# Side-chain replacements in a nanobody against a phage tail terminator

The target was a phage tail terminator family protein from Cytobacillus, and the sequence used may be a single domain of it. The site comprised a helix near the amino terminus and the long loop that follows.

Target sequence: MITYKDIKLAINSKLINKFNIEVNSNDVKEGFIRPSFFVSLDNIAPSSTVDQVEKSLTVRINYFPTDKDNFSLELLDIQEQLENLFNLKLEVLDRLINIDEVNALTTDGVLEFSFDISFYDGKEEIDYPLMHELDYEKG

Starting nanobody (VHH): EVQLVESGGGLVQAGESLRLSCAASGSISSFLQVGWYRQPPGKQREGVAAINLNDATNYAESVKGRFAISKANAKNTVYLQMNSLRPEDTAVYYCKVLYGYEDYWGQGTQVTVSS

This is the structural model for those sequences.
Amino acid sequence: MITYKDIKLAINSKLINKFNIEVNSNDVKEGFIRPSFFVSLDNIAPSSTVDQVEKSLTVRINYFPTDKDNFSLELLDIQEQLENLFNLKLEVLDRLINIDEVNALTTDGVLEFSFDISFYDGKEEIDYPLMHELDYEKG
Amino acid sequence: EVQLVESGGGLVQAGESLRLSCAASGSISSFLQVGWYRQPPGKQREGVAAINLNDATNYAESVKGRFAISKANAKNTVYLQMNSLRPEDTAVYYCKVLYGYEDYWGQGTQVTVSS
Repeated sequence: MITYKDIKLAINSKLINKFNIEVNSNDVKEGFIRPSFFVSLDNIAPSSTVDQVEKSLTVRINYFPTDKDNFSLELLDIQEQLENLFNLKLEVLDRLINIDEVNALTTDGVLEFSFDISFYDGKEEIDYPLMHELDYEKG
Repeated sequence: EVQLVESGGGLVQAGESLRLSCAASGSISSFLQVGWYRQPPGKQREGVAAINLNDATNYAESVKGRFAISKANAKNTVYLQMNSLRPEDTAVYYCKVLYGYEDYWGQGTQVTVSS
């Protein structure tokens, strides 16, 4: 079973191994070492069938460049590397998960790179209350 | 949950050295990244140094050549060696770890550098 923690670990690990720069998961708005990544998971939308849960979410990776005042070529280079790193499939534990809806934009010198993933996972056994005739029998 | 305890802070004179320690409740070989941040009096918290599971290090420009981050997996501890200390290094120093998907912070240790 793949958890959201497993997914974020996979993302953080790929970034660290590829770039060897700081990756942050919480709110450090200022004072971070440059360059750095910030990673968040968003738009989490699970749905269920009898035997499976479909998990769907957006991965967001913000990149803060080395030089906050001269970043244009750096951001294009990083975007290209991210596109190659997160191309088609994401390996999480022993599974390959499809990557969809890759987007990238630069806002105020920050590269905002995002993509969607979805996958099916096994369902834990759940005791559903039986909505059956026995509850109607009062006597 | 990861708990972190910093130690080694204190009062020193400019030019002296200190070594900060960060003891972790989890195995530091499991941390993707460990770093030190500091908060000078009246200023925002700022990054100082980081080391990742590949032993790659990153430093703030203001401390390069003077500070060194390292880890001792057998002692489950991360160190910050601070040499040639200056009054502007006065701050509360915080250990930060990236454990899987989330950052964890220590409580901080005070470093005061007098001229």

Residues are numbered sequentially along each chain, without an antibody numbering scheme. The target's helix presented Lys5, Lys8, Leu9, Asn12, Ser13, Ile16 and Asn17, and its loop ran from Asn20 to Pro35. Replacements were always made in the binder, on the running best, which at first was the starting nanobody. All structures and effects came from computer prediction, and none was confirmed by experiment.

## Contacts from the three binding loops

The variant p.Asn58Phe + p.Asp103Ser was predicted to be very harmful. Binder Asn58, in CDR2, had only grazed target Asn20, Ile21, Glu22 and Ile33, while Asp103, in CDR3, had hydrogen-bonded to the backbone of target Ser25 and Asn26. The variant could not be placed reliably on the target, so neither replacement could be singled out.

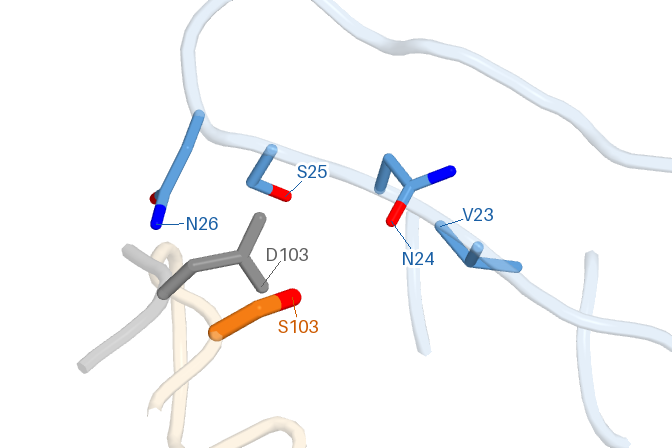
The p.Asp103Ser replacement near target Val23, Asn24, Ser25 and Asn26, with the old side chain gray, the new one orange and target residues blue. In every panel, a dashed line is a polar contact in that particular model; the text goes by what most predictions agree on, which may be fewer bonds.

For p.Leu32Lys + p.Ala56Phe, the predicted effect was severely harmful. Binder Leu32, in CDR1, had lain against target Leu9, Asn12 and Ile16, and Ala56, in CDR2, against target Asn20. No dependable complex emerged. A charge on that largely nonpolar patch, or a ring in place of a methyl group, could have been responsible.

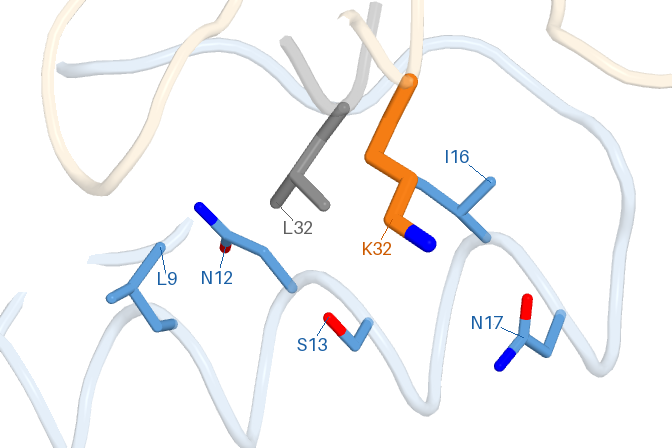
The p.Leu32Lys replacement beside target Leu9, Asn12, Ser13 and Ile16.

On its own, p.Leu53Tyr was predicted to be harmful. The binder's leucine had hardly reached target Asn17, whereas tyrosine rested against it and formed a hydrogen bond. Binder Gln33 and Tyr37 also gained contacts, but Ala56 left target Asn20, and the backbone hydrogen bond between binder Gly47 and target Gly31 disappeared. Accommodating the ring may have shifted the nanobody, at a cost exceeding the local gain.

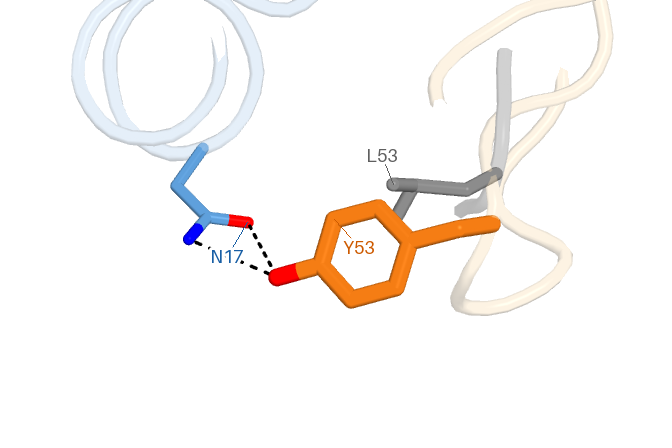
The p.Leu53Tyr replacement next to target Asn17.

## Leu98 and the tip of CDR3

A strongly harmful effect was predicted for p.Leu98Tyr. Binder Leu98 had sat against target Asn12 and Val23, spanning helix and loop, and with tyrosine there the binding arrangement became uncertain. Since nothing else changed, the space probably suited leucine's size and shape better than a rigid ring with a hydroxyl group.

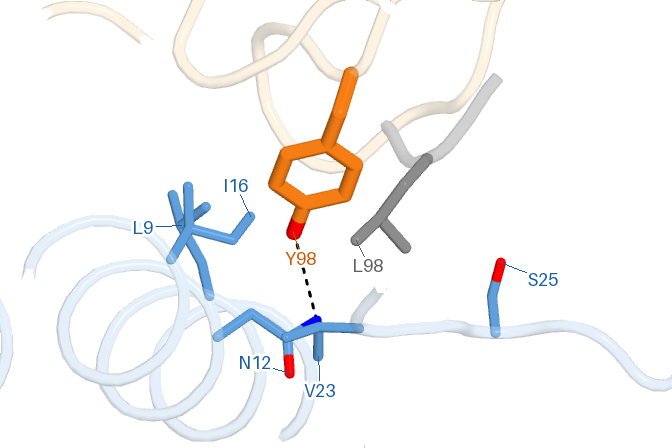
The p.Leu98Tyr replacement among target Leu9, Asn12, Ile16, Val23 and Ser25.

The pair p.Leu32Arg + p.Leu98Thr was also predicted to be very harmful. It removed both binder leucines that flanked target Asn12, and no trustworthy placement was found. Arginine brought charge and threonine shortened the reach, so the loss of nonpolar cover was a plausible cause, although their shares could not be separated.

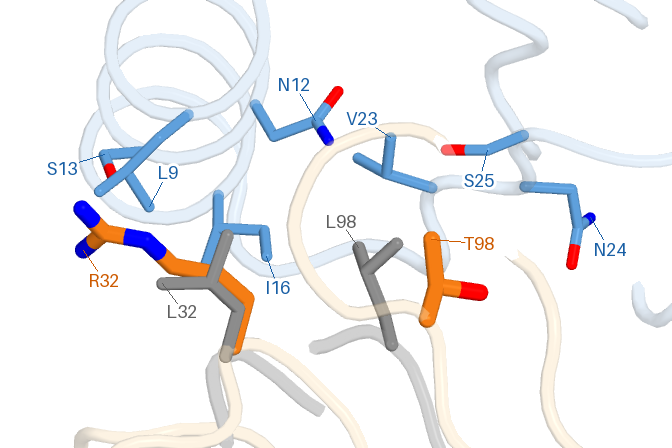
The p.Leu32Arg + p.Leu98Thr variant laid onto the earlier design's pose, near target Leu9, Asn12, Ile16 and Val23.

With p.Leu98Gln + p.Tyr101Trp, the prediction was harmful. Binder Gln98 only brushed target Asn12, Ile16 and Val23. Binder Tyr101 had lain along target Lys5 and Lys8, hydrogen-bonding to Lys5 and, through its backbone, to target Lys8 and Ser25. Tryptophan kept the packing without those bonds. Binder Gln33, Asn54 and Lys96 lost hydrogen bonds too, and new ones from Gln33 and Asn52 apparently did not compensate.

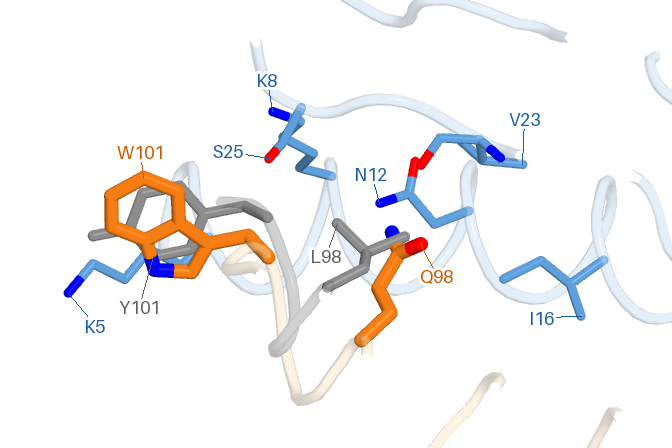
The p.Leu98Gln + p.Tyr101Trp replacements with target Lys5, Lys8, Asn12, Ile16 and Val23.

The variant p.Gly100Asn + p.Tyr101Phe was predicted to be harmful. The backbone of binder Gly100 had hydrogen-bonded to target Asn12, but asparagine merely skimmed target Leu9 and Asn12, and binder Leu98 lost its contact with Asn12 as well. Phenylalanine stayed against target Lys5 and Lys8 and kept the backbone bond to target Ser25, while losing the bonds to the lysines. Glycine, having no side chain, may have let CDR3 approach the helix more closely.

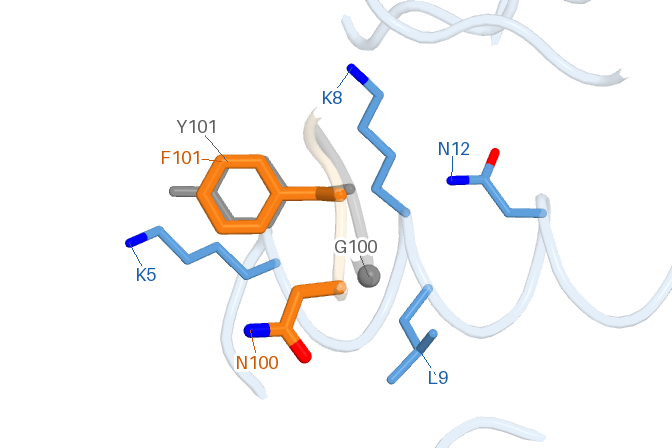
The p.Gly100Asn + p.Tyr101Phe replacements facing target Lys5, Lys8, Leu9 and Asn12.

Combining p.Ala56Ser + p.Tyr101Thr was predicted to be highly harmful. The replacements altered the binder's contact with target Asn20 at one end of the helix and with target Lys5 and Lys8 at the other. Without a credible complex to inspect, the damage could not be traced to either end.

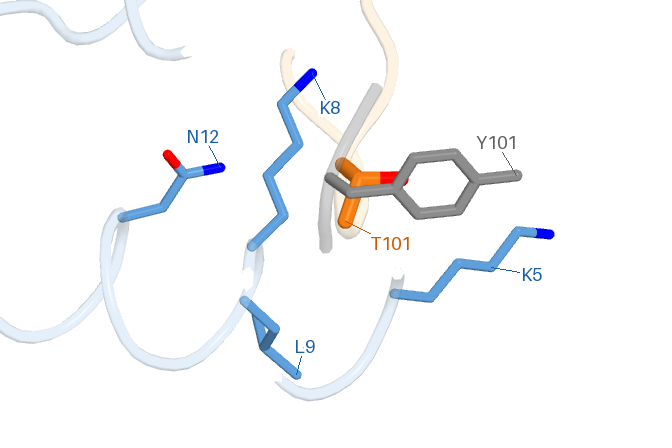
The p.Tyr101Thr replacement near target Lys5, Lys8, Leu9 and Asn12.

## CDR2 and the helix-facing residues

The single replacement p.Ala56Pro was predicted to be severely harmful. Binder Ala56 had touched only target Asn20, yet the variant had no reliable docked position. Proline restricts the backbone and removes its amide hydrogen, so it may have distorted CDR2. Together with the phenylalanine and serine variants, this suggested little tolerance here, though only proline was tested alone.

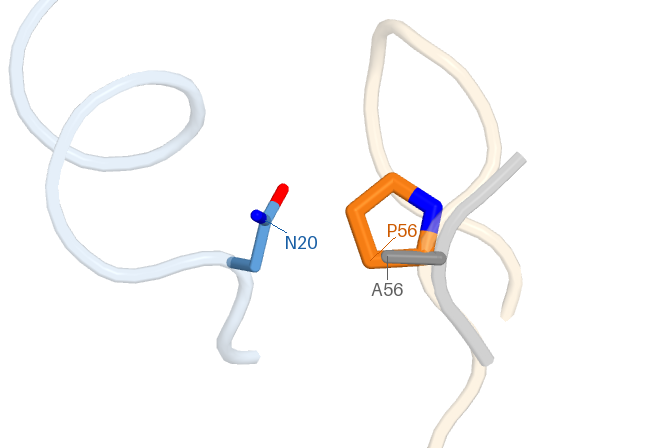
The p.Ala56Pro variant laid onto the earlier design's pose, beside target Asn20.

For p.Leu53Asn + p.Tyr101Arg, a very harmful effect was predicted. Binder Leu53 had made only a glancing contact with target Asn17, while Tyr101 had engaged target Lys5 and Lys8. The new complex was too uncertain to interpret. Arginine might have been repelled by those lysines, but the accompanying replacement left this unproven.

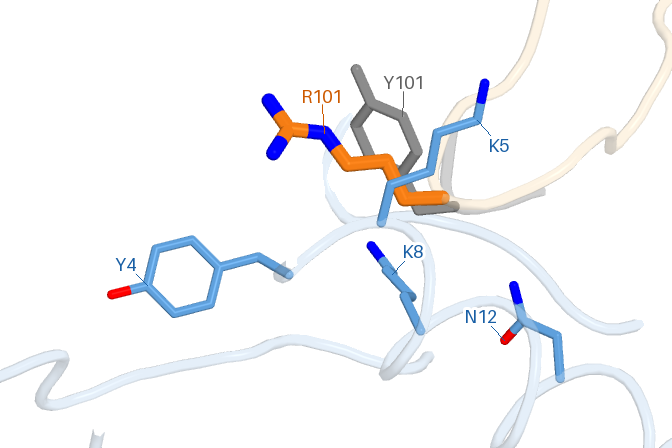
The p.Tyr101Arg replacement near target Tyr4, Lys5, Lys8 and Asn12.

The variant p.Gly100Arg + p.Tyr101Asn was predicted to be strongly harmful. It changed the neighboring binder residues that had bonded to target Asn12 and to target Lys5, Lys8 and Ser25, and no convincing complex resulted. A long, positive side chain in place of glycine may have crowded the helix near its lysines.

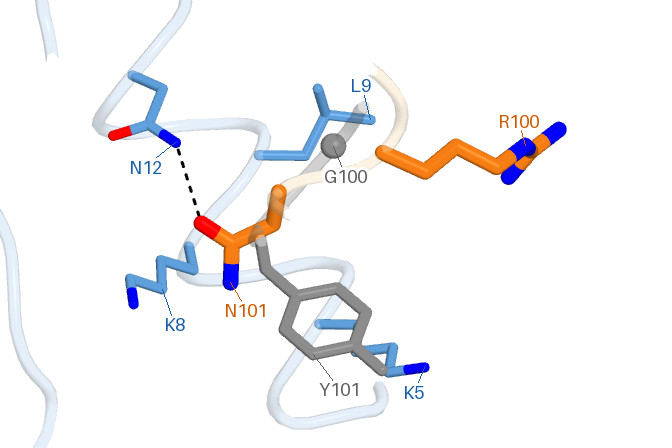
The p.Gly100Arg + p.Tyr101Asn replacements with target Lys5, Lys8, Leu9 and Asn12.

Prediction marked p.Leu32Gln + p.Leu98Ser as very harmful. Binder Gln32 stayed against target Leu9 and Asn12 and hydrogen-bonded to target Asn12, Ser13 and the Leu9 backbone, but no longer covered target Ile16. Binder Ser98 made no lasting contact. Binder Gln33 and Tyr99 gained packing, while Tyr101 and Asp103 lost hydrogen bonds. The added polar bonds seemed a poor exchange for the leucines' nonpolar surface.

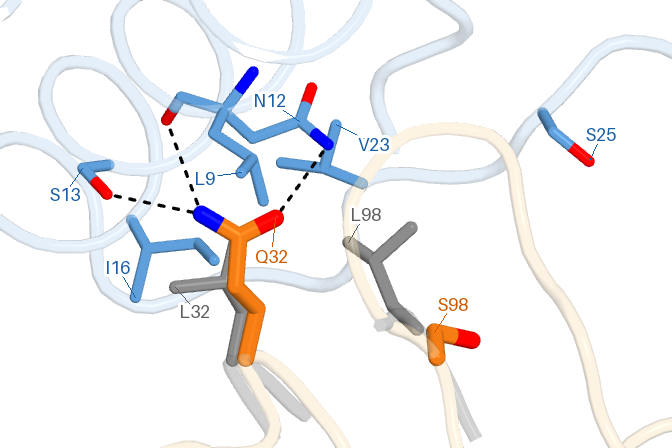
The p.Leu32Gln + p.Leu98Ser replacements among target Leu9, Asn12, Ser13, Ile16 and Val23.

The single replacement p.Asn58Gln was predicted to be helpful. Where the binder's asparagine had only grazed the target loop, glutamine settled against target Ile21 and Ile33 and hydrogen-bonded to the backbone of target Glu22 and Pro35. One extra methylene group probably brought the same amide within reach of those backbone atoms, an interaction the phenylalanine tried earlier could not offer. This variant became the running best.

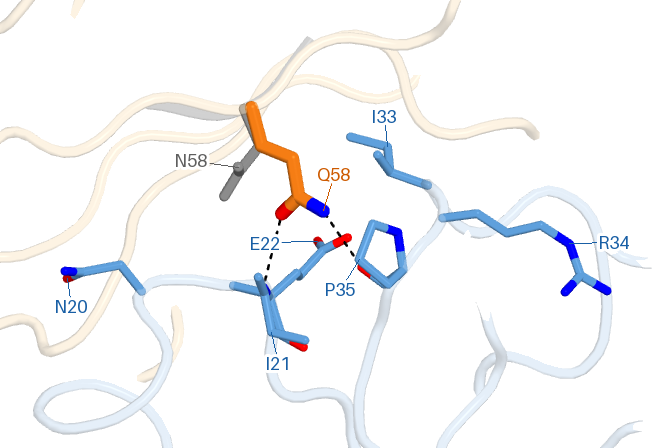
The p.Asn58Gln replacement beside target Ile21, Glu22, Ile33 and Pro35.

## CDR3 and CDR2 along the helix and loop

Next, p.Tyr101Ser + p.Asp103Thr was predicted to be helpful. Binder Ser101 still touched target Lys5 and Lys8 but lacked tyrosine's hydrogen bonds. Binder Thr103 gave up aspartate's bonds to target Ser25 and rested against target Asp27, and binder Leu98 lost contact with target Val23. These contacts did not explain the gain. Removing a negative charge near target Asp27 may have helped, although serine at binder position 103 had been part of a very harmful pair. Both replacements were carried into the running best.

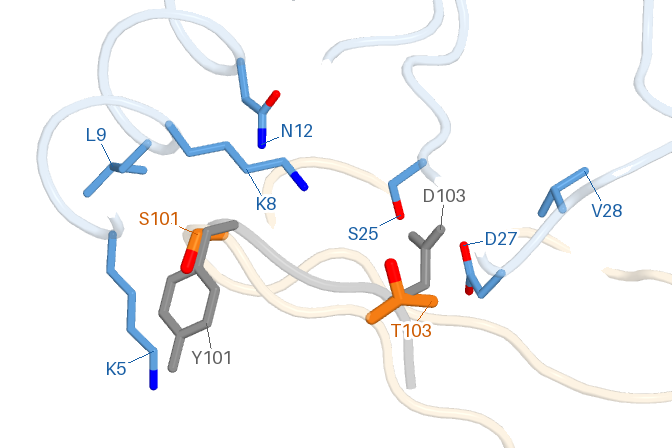
The p.Tyr101Ser + p.Asp103Thr replacements with target Lys5, Lys8, Ser25 and Asp27.

A helpful effect was predicted for p.Leu53Ile + p.Tyr99Asp. Binder Ile53 only skirted target Ile16 and Asn17, and position 99 had no persistent target contact before or after. Elsewhere, binder Leu32 gained packing with target Ser13, binder Glu102 with target Lys5, and binder Trp105 with target Asp27, while Ser101 left target Lys8. The benefit was probably indirect, perhaps through loop shape or added negative charge near the target's lysines. The pair joined the running best.

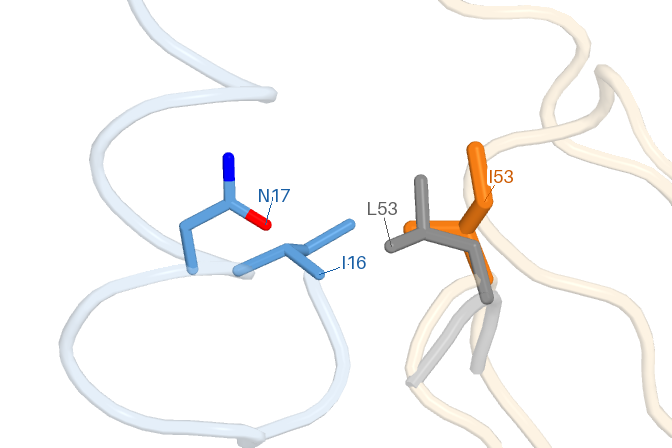
The p.Leu53Ile replacement near target Ile16 and Asn17.

The variant p.Leu98Glu + p.Gly100Ala was predicted to be harmful. Binder Glu98 exchanged packing against target Asn12 for hydrogen bonds to target Ser25. Binder Ala100 touched target Leu9 but lacked glycine's backbone bond to Asn12. Binder Tyr37 and Trp105 also lost hydrogen bonds to target Asn24 and Asp27, respectively. As with the earlier asparagine at position 100, a poorer result accompanied a loosened hold on target Asn12.

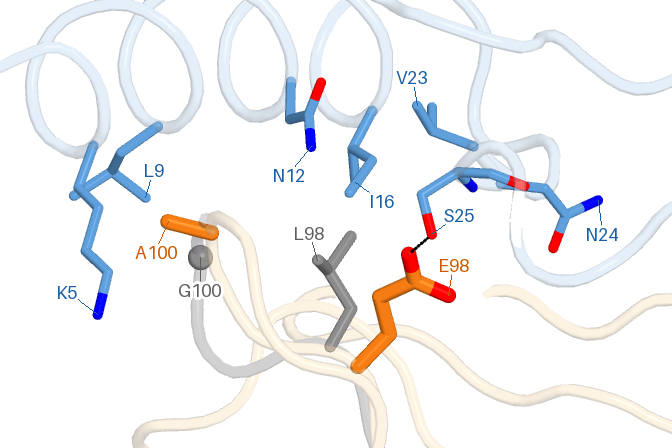
The p.Leu98Glu + p.Gly100Ala replacements among target Leu9, Asn12, Val23 and Ser25.

Introducing p.Asn54Phe + p.Leu98Phe was predicted to be harmful. Binder Asn54 had hydrogen-bonded to target Asn17 and Asn20, whereas phenylalanine simply lay against target Ile16 and Asn17. Binder Phe98 touched target Asn12 and Val23, and binder Lys96 gained a salt bridge to target Glu22, though Trp105 lost packing with target Asp27. The missing amide bonds or the bulk at position 98 may have outweighed the gains.

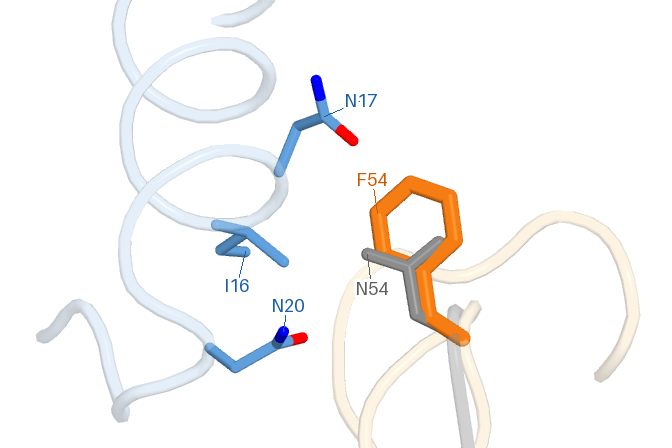
The p.Asn54Phe replacement beside target Ile16, Asn17 and Asn20.

The pair p.Asn52Met + p.Lys96Arg was predicted to be harmless, with no clear benefit. Binder Met52 lay against target Ile16, Asn20 and Ile21 but lost asparagine's hydrogen bond to Asn20. Binder Arg96 kept the bond to target Asn24, added a salt bridge to target Asp27 and touched target Val28. Binder Asn54 lost its bond to target Asn17. Gains and losses seemed to cancel, and the running best was retained.

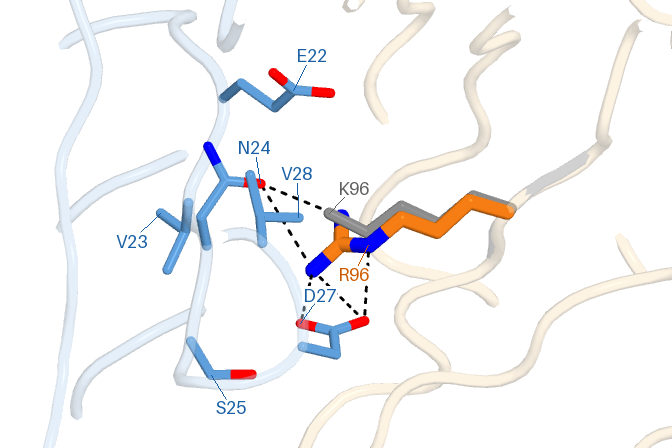
The p.Lys96Arg replacement near target Glu22, Asn24, Asp27 and Val28.

## The whole interface

The overall best design carried p.Leu53Ile + p.Asn58Gln + p.Tyr99Asp + p.Tyr101Ser + p.Asp103Thr. It was predicted to be far better than the starting nanobody, with a confidently modelled interface.

Final nanobody: EVQLVESGGGLVQAGESLRLSCAASGSISSFLQVGWYRQPPGKQREGVAAININDATQYAESVKGRFAISKANAKNTVYLQMNSLRPEDTAVYYCKVLDGSETYWGQGTQVTVSS

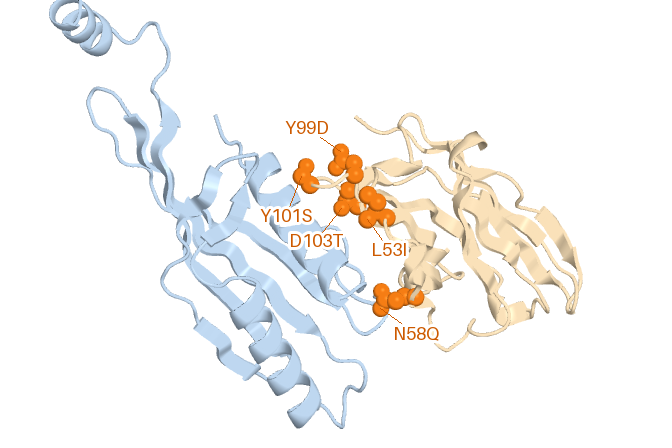
The final complex, with the target pale blue, the binder pale orange and side chains that differ from the start shown as orange spheres.

## What the target wants from a binder

Along the helix, the predictions favored leucines at binder positions 32 and 98 and glycine at 100, gathered around target Asn12, with Leu32 also covering target Ile16. Near target Asn17 and Asn20, they favored keeping binder Asn54 and a small Ala56. Binder position 52 tolerated methionine as well as asparagine, at least alongside arginine at 96.

Along the loop, the clearest preference was for glutamine at binder position 58, long enough to bond to the target's backbone. Binder Gln33 and Gly47 supplied further bonds to that backbone. Target Asn24 was held by binder Tyr37 and a basic residue at 96, and target Asp27 by binder Trp105. Serine at binder position 101 with threonine at 103, and isoleucine at 53 with aspartate at 99, were favored only as pairs.

The predictions argued most directly against tyrosine at binder positions 53 and 98 and proline at 56. Paired variants also warned against polar or charged replacements for Leu32 and Leu98, any tested side chain at 100, and arginine facing the target's lysines. Extra hydrogen bonds were not enough when they came at the expense of existing contacts.